Designing a Minibinder for a Release Factor 3 Domain

How can a small helical protein fit a surface where oily side chains, acidic groups and exposed loop backbone lie side by side? Covering nonpolar atoms is generally favorable, but burying polar ones without a partner has a cost. The target here is a peptide chain release factor 3 C-terminal domain-containing protein from Pseudomonadota.

Target sequence: MFFEGIPNFAPELFRRVRARDPLKSKQLEKGIRELSEEGATQAFMPLSGNGTVVGAVGALQFDLVAYRLQEEYRADCLYDQSSVHTARWVICDDETKLAEFRAKNLDQLALDAGGFLTFLATSRANLELTQERWPEVQFSSTREHGAKA

Starting binder, 94 residues: MSFLSREEILRRLVDEVVKMAEEEIKKIDDPEIRELLKNLVEYLKVVGSKSALGGLRNLYVSLKWLEEKYGVEFDERFIKYLKRLIERLEKEER

Folding the sequences together gives this model.
């Protein structure tokens, strides 16, 4: 038996991705979302709007994603370094606390391709301190039915 | 007189592809290529029916890319089977 949207494991490597040609940014965004739905990559769209982050299990996967973006979507991409160390899906049943968490951590929050809220930690220490400050918020290393923005 | 649902038939077809792909992976010496392929196969093991076609396409494109870019040799019968399965499923979605 299998389910729609069964959680994936958190990626091990992260890079920022942008269109080489800014006029292709919509095609790039579409391609990344659709490739993520196929399992080719994991995509995180920051709530701050500062460009998409893609995750992979290894460097070869980034090369494959770039190839498919050009071949299937005509959207050449460029990868930039990312400060993201790891990703966690955010689960919080208290809507008031979730809203407060979002407001205070906006620069580290993103939606995955399915629209689920994730926290993009810059280090293990950053993740642990955030967990301590927000005990009502659960941080999962696998995608579950987390909060949608 | 029971019969399989569309979802059950699809799950069985995907499982057959997974089994064939795992046999191909055993032949791969390059650990980065093995890791990539294992990741694609693990996704196929858990996808729902809406995502199954996408996962199969992802696998097929990846196999062809590895053949072209890195000279990896996959069993031609497997490649043809996978391509024909994808074509059949694409027609059924219309």

Every structure and binding effect described here is computed, not measured. Each candidate makes a change to the template, meaning the best binder so far.

Q: Binder Tyr43, in helix 2, lies against target Glu38 and Gly39 and hydrogen-bonds to the backbone of target Glu37. What does Tyr43→Phe do?

A: The candidate is predicted to bind more tightly and becomes the template. The hydrogen bond goes, but the ring keeps its other contacts and adds target Gly5, suggesting that it matters more than the hydroxyl.

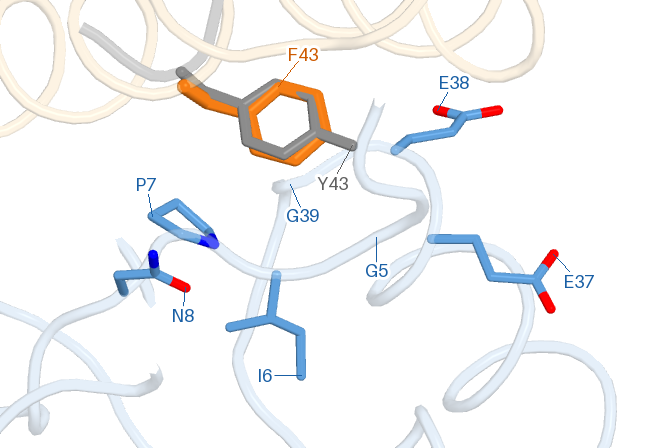
Tyr43→Phe, with the old side chain gray, the new one orange, and target residues including Gly5, Glu37, Glu38 and Gly39 blue. Only one of the repeated predictions is pictured each time, with dashes for its possible hydrogen bonds; some don't hold up in repeat predictions, and the text doesn't count them.

Q: In helix 3, binder Trp65 covers target Leu60, Asp63, Leu64 and Tyr67. How does Trp65→Phe fare?

A: It comes out behind in the prediction and is dropped. Although binder Lys69 now meets target Tyr67, the smaller ring misses target Leu60 and probably covers too little surface.

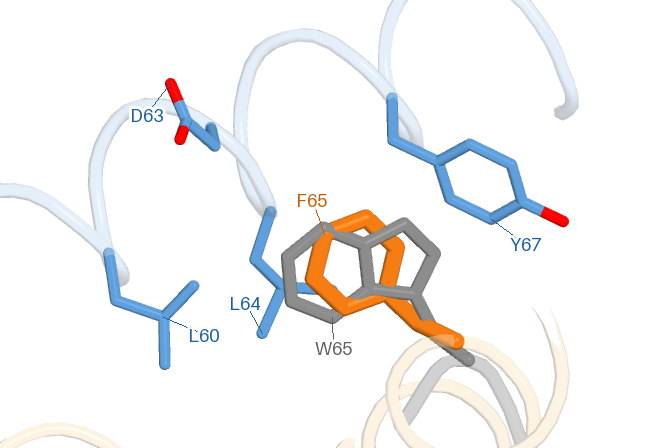
Trp65→Phe beside target Leu60, Asp63, Leu64 and Tyr67.

Q: Binder Gly54, in helix 3, only grazes target Glu38. What follows from Gly54→Asn?

A: Predicted binding is much weaker, so glycine stays. Asparagine presses against target Glu38, perhaps crowding a tight gap or burying an unpaired amide.

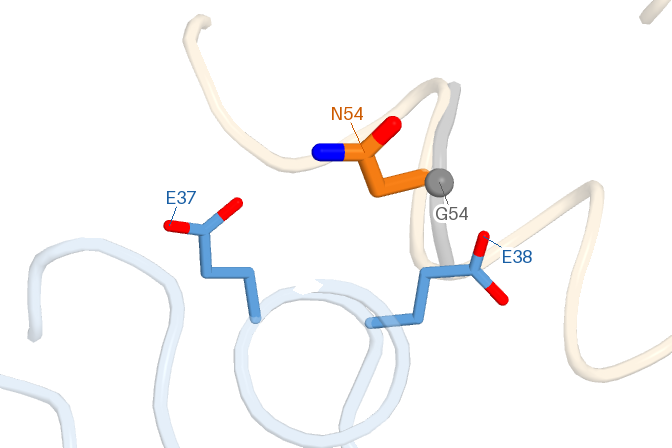
Gly54→Asn near target Glu37 and Glu38.

Q: Early in helix 3, binder Ser51 makes scant contact with target Glu4. What about Ser51→Tyr?

A: The change is predicted to improve binding and joins Phe43 in the template. Tyrosine rests on target Gly5, Ile6 and Glu37, while binder Arg11 and Val47 gain contacts with target Phe2 and Pro7, respectively. The ring may help settle the target's N-terminal loop against the binder.

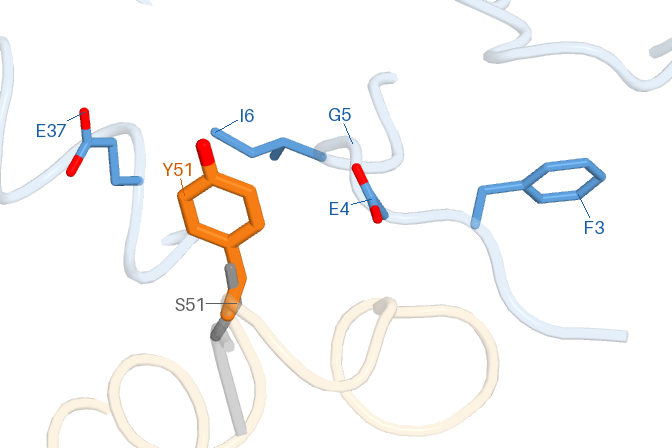
Ser51→Tyr with target Glu4, Gly5, Ile6 and Glu37.

Q: Binder Leu36, in helix 2, nestles against target Leu60, Gln61 and Leu64. What happens with Leu36→Asn?

A: This candidate falls far behind in the prediction and is discarded. Asparagine retains only target Leu60, and binder Glu35 and Phe43 lose touch with target Val57 and Ile6, respectively. A polar amide probably suits this leucine-rich patch poorly.

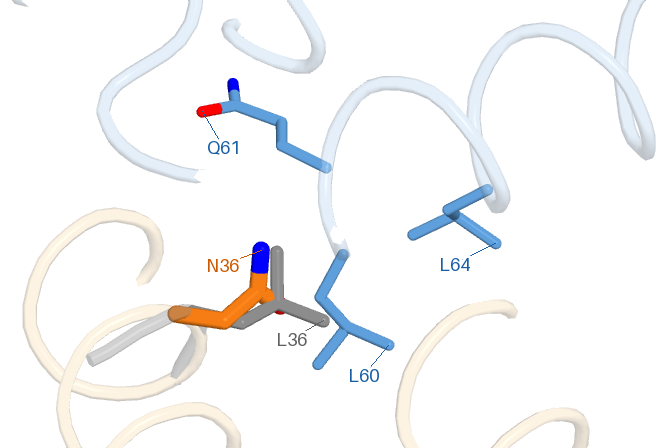
Leu36→Asn facing target Leu60, Gln61 and Leu64.

Q: With Tyr51 in the template, binder Trp65 still spans target Leu60, Asp63, Leu64 and Tyr67. What does Trp65→Phe do in this setting?

A: It is predicted to impair binding greatly, and tryptophan stays. Phenylalanine reaches the same residues this time, so missing target Leu60 cannot explain both results; less extensive packing might. Elsewhere, binder Glu32 and Glu68 gain hydrogen bonds while binder Ile33 and Glu35 lose contacts.

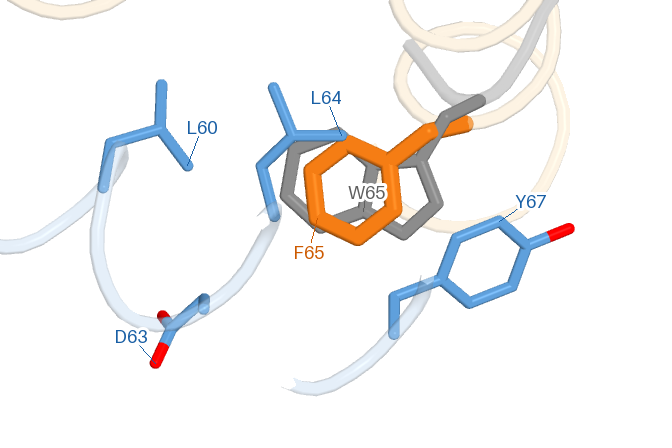
Trp65→Phe among target Leu60, Asp63, Leu64 and Tyr67.

Q: Binder Phe43 now touches target Ile6, Pro7, Glu38 and Gly39. How does Phe43→Ile compare?

A: The candidate is predicted to bind far more weakly and is set aside. Isoleucine reaches only target Gly39, and binder Arg11 and Val47 lose their loop contacts. Being hydrophobic seems insufficient here without a ring's reach and flat face.

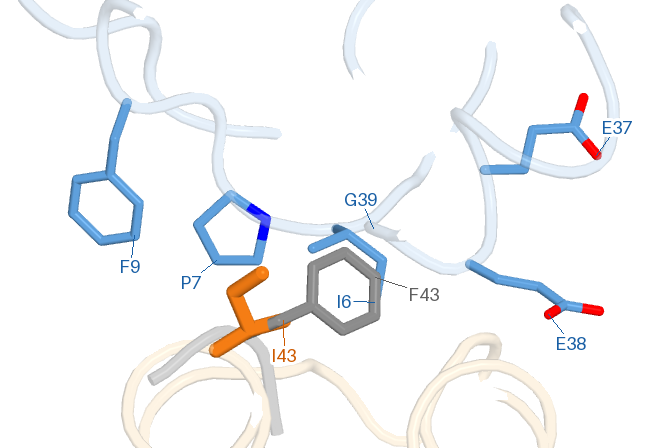
Phe43→Ile with target Ile6, Pro7, Glu38 and Gly39.

Q: Binder Trp65 lies along the target helix bearing Leu60, Asp63, Leu64 and Tyr67. What is the effect of Trp65→Asn?

A: Binding is predicted to be much weaker, so the template stands. Of those partners only target Leu64 remains, which supports the idea that this position needs a broad nonpolar surface. New hydrogen bonds from binder Glu32 to the target backbone do not compensate.

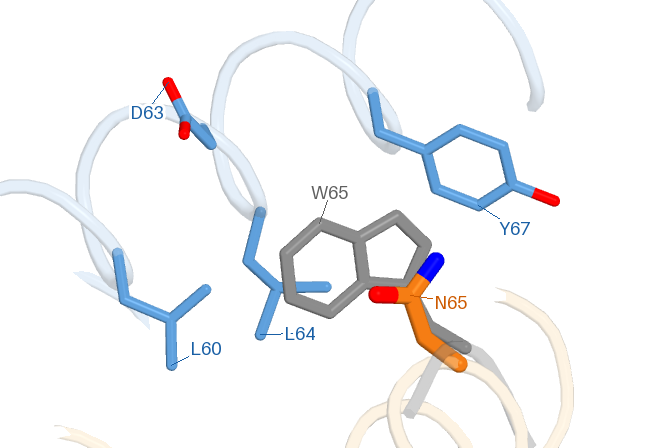
Trp65→Asn opposite target Leu60, Asp63, Leu64 and Tyr67.

Q: Binder Glu32, in helix 2, just brushes target Leu60. Where does Glu32→Trp land?

A: It comes out behind in the prediction and is not kept. Tryptophan hardly engages target Leu60 either, and binder Ile33 loses its contact there. The added bulk may disturb a neighbor without finding a place of its own.

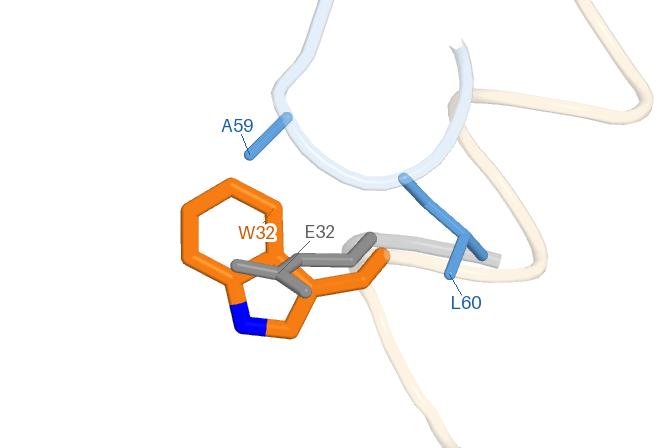
Glu32→Trp near target Ala59 and Leu60.

Q: Binder Glu35, in helix 2, leans on target Val57. What comes of Glu35→Asp?

A: Predicted binding is about the same, and glutamate stays. The shorter aspartate scarcely reaches target Val57, suggesting that this contact contributes little.

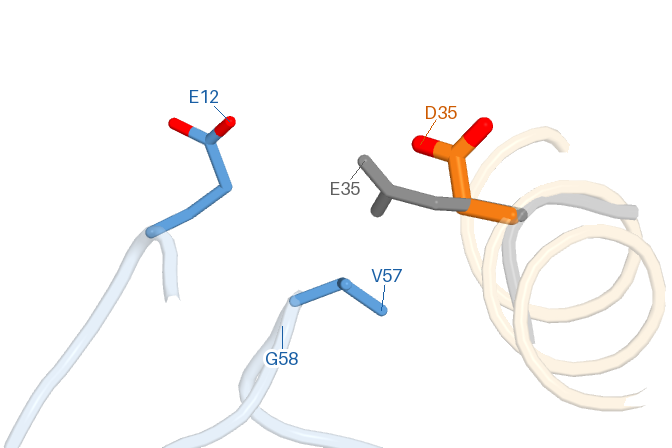
Glu35→Asp with target Glu12, Val57 and Gly58.

Q: Binder Lys38, also in helix 2, has no consistent partner on the target. What does Lys38→Arg do?

A: The prediction is essentially level, leaving the template as it is. Arginine finds no steady partner either, which probably explains the result. Binder Arg11 loses contact with target Phe2 at no evident cost.

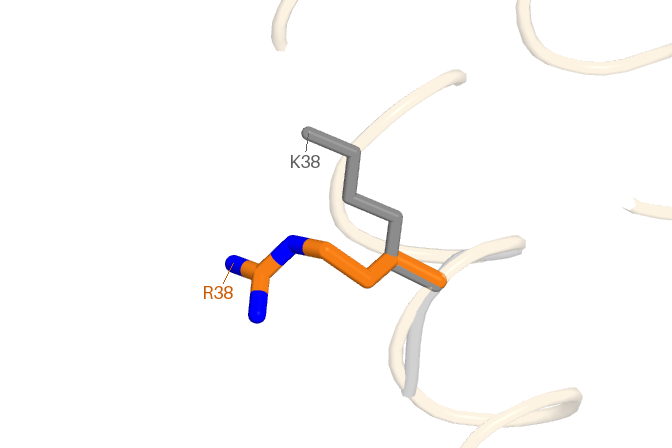
Lys38→Arg, with no target residue near enough to draw.

Q: Binder Asn58, in helix 3, sits against target Glu38 and Ala40, hydrogen-bonding to the former's backbone and to target Arg68. How does Asn58→Arg fare?

A: It is predicted to impair binding severely and is dropped. The variant cannot be placed reliably on the target, so its contacts are unknown. Plausibly, the long cation breaks the hydrogen bonds and is repelled by target Arg68.

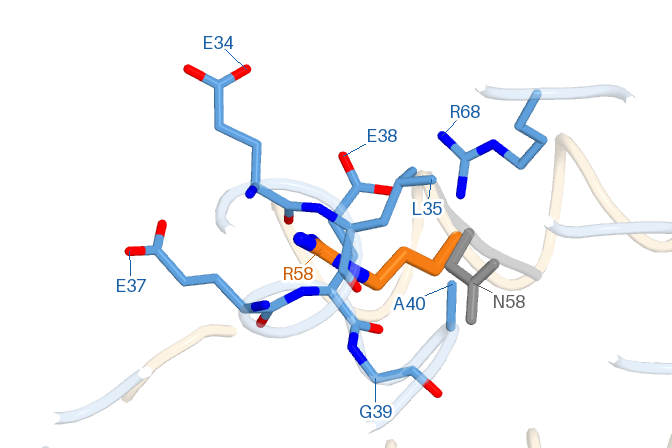
Asn58→Arg laid onto the template's pose, near target Glu38, Ala40 and Arg68.

Q: Binder Tyr51 contacts target Gly5, Ile6 and Glu37. What happens with Tyr51→Arg?

A: The two come out about even in the prediction, and tyrosine is retained. Arginine keeps only target Glu37, while binder Arg11, Val47 and Gly48 lose their links to the N-terminal loop. These losses leave the result unexplained, though attraction to the acidic surface might offset them.

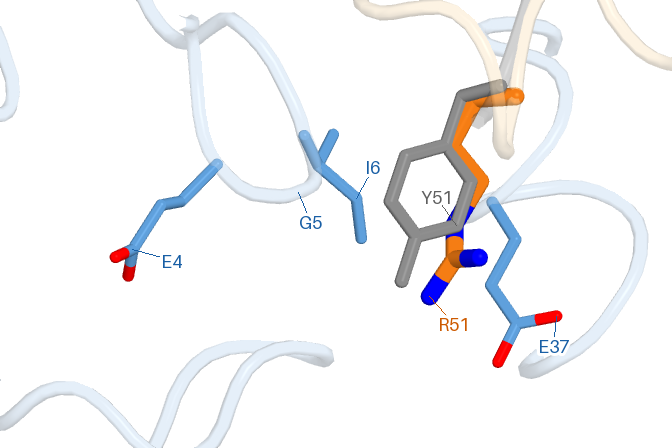
Tyr51→Arg beside target Glu4, Gly5, Ile6 and Glu37.

Q: Binder Arg57, in helix 3, has only marginal contact with target Glu38. What about Arg57→Asn?

A: Predicted binding hardly moves, so arginine remains. Asparagine hydrogen-bonds to target Glu38, but that gain may merely replace interactions with water or the lost charge attraction.

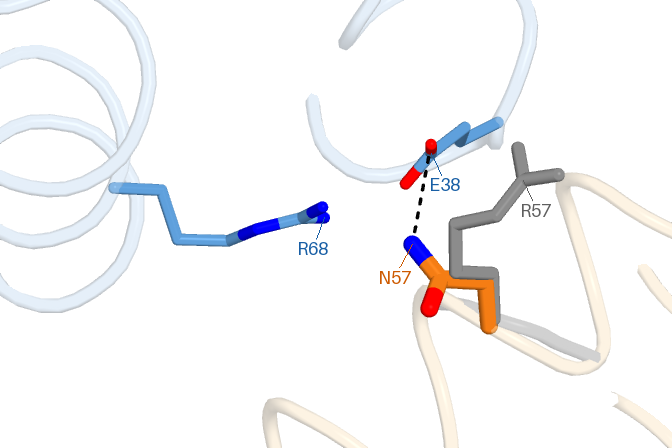
Arg57→Asn with target Glu38 and Arg68.

Q: Binder Ile33, in helix 2, rests against target Leu60. How does Ile33→Met compare?

A: The candidate is predicted to bind about as tightly and is not adopted. Methionine touches the same leucine, so either nonpolar side chain seems to serve.

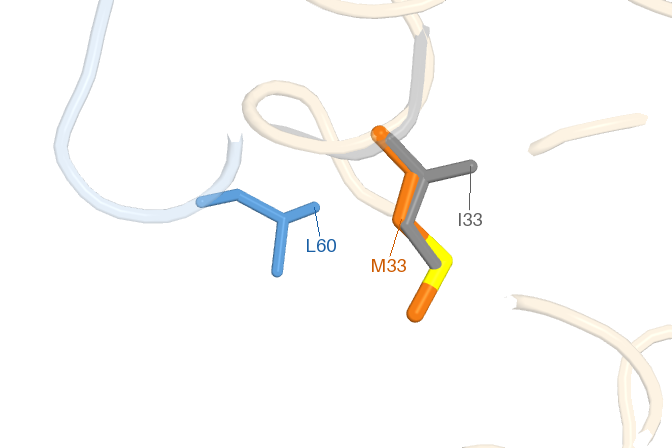
Ile33→Met next to target Leu60.

Q: Binder Leu36 meets target Leu60, Gln61 and Leu64. What follows from Leu36→Trp?

A: Weaker binding is predicted, and leucine stays. Tryptophan keeps those partners and adds target Val57, and binder Glu32 gains hydrogen bonds to the target backbone. However, binder Asn39 loses that valine, and binder Arg11 and Val47 lose their loop contacts. The larger ring may shift the binder's seating.

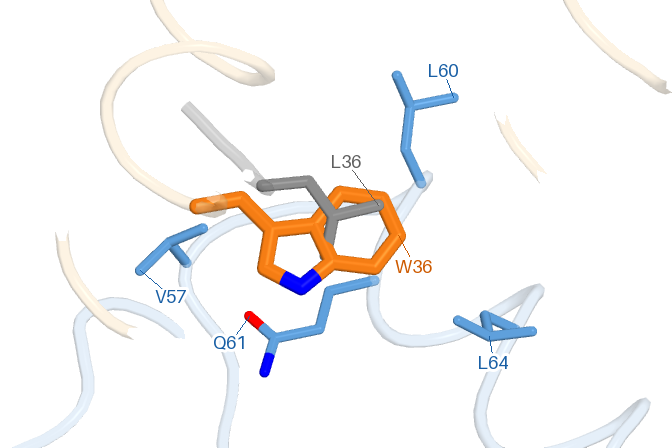
Leu36→Trp among target Val57, Leu60, Gln61 and Leu64.

Q: Binder Tyr70, in helix 3, lies against target Leu60. What does Tyr70→Trp do?

A: It makes little difference to predicted binding, and the template keeps tyrosine. Tryptophan contacts the same leucine, its extra area apparently unused.

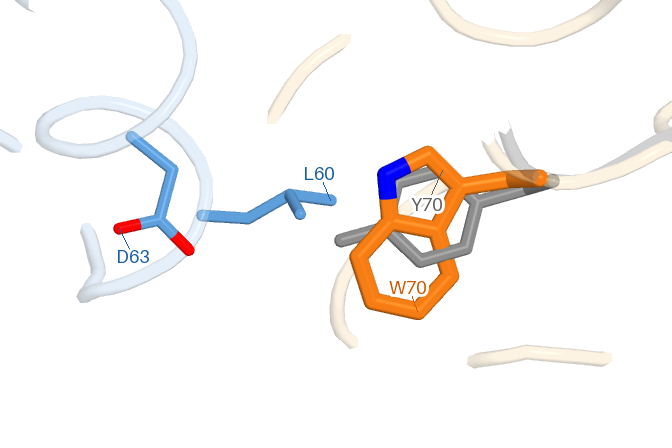
Tyr70→Trp near target Leu60 and Asp63.

The best design overall carries Tyr43→Phe and Ser51→Tyr. It is predicted to bind more tightly than the starting binder, and its interface is modelled with confidence.

Final sequence: MSFLSREEILRRLVDEVVKMAEEEIKKIDDPEIRELLKNLVEFLKVVGSKYALGGLRNLYVSLKWLEEKYGVEFDERFIKYLKRLIERLEKEER

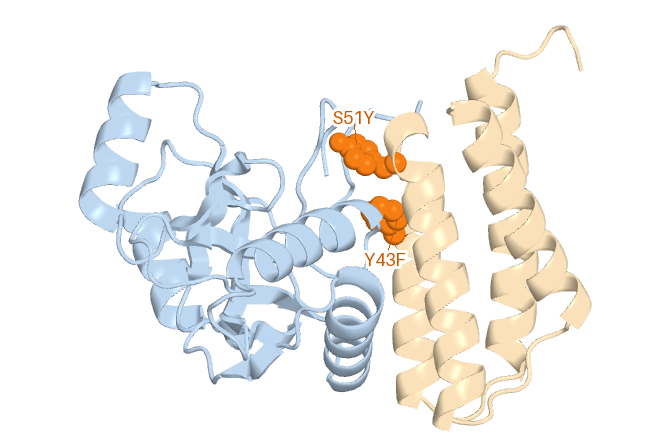
The final complex, with the target pale blue, the binder pale orange, and binder Phe43 and Tyr51 as orange spheres.

The predictions favor well-fitted nonpolar cover for the target helix around Leu60 and Leu64: a broad tryptophan at binder position 65 and a medium-sized leucine at 36. Toward the target's N-terminal loop, they favor phenylalanine at binder position 43 and tyrosine at 51, where arginine does about as well. Between these patches, they favor keeping binder Gly54 small and binder Asn58 available to hydrogen-bond with target Glu38 and Arg68.

Binder positions 33, 35, 38, 57 and 70 tolerate the changes tried, without predicted gain. The predictions argue against polar side chains on the leucine patch, a smaller ring at binder position 65, loss of the ring at 43, and extra bulk at 32, 36, 54 or 58.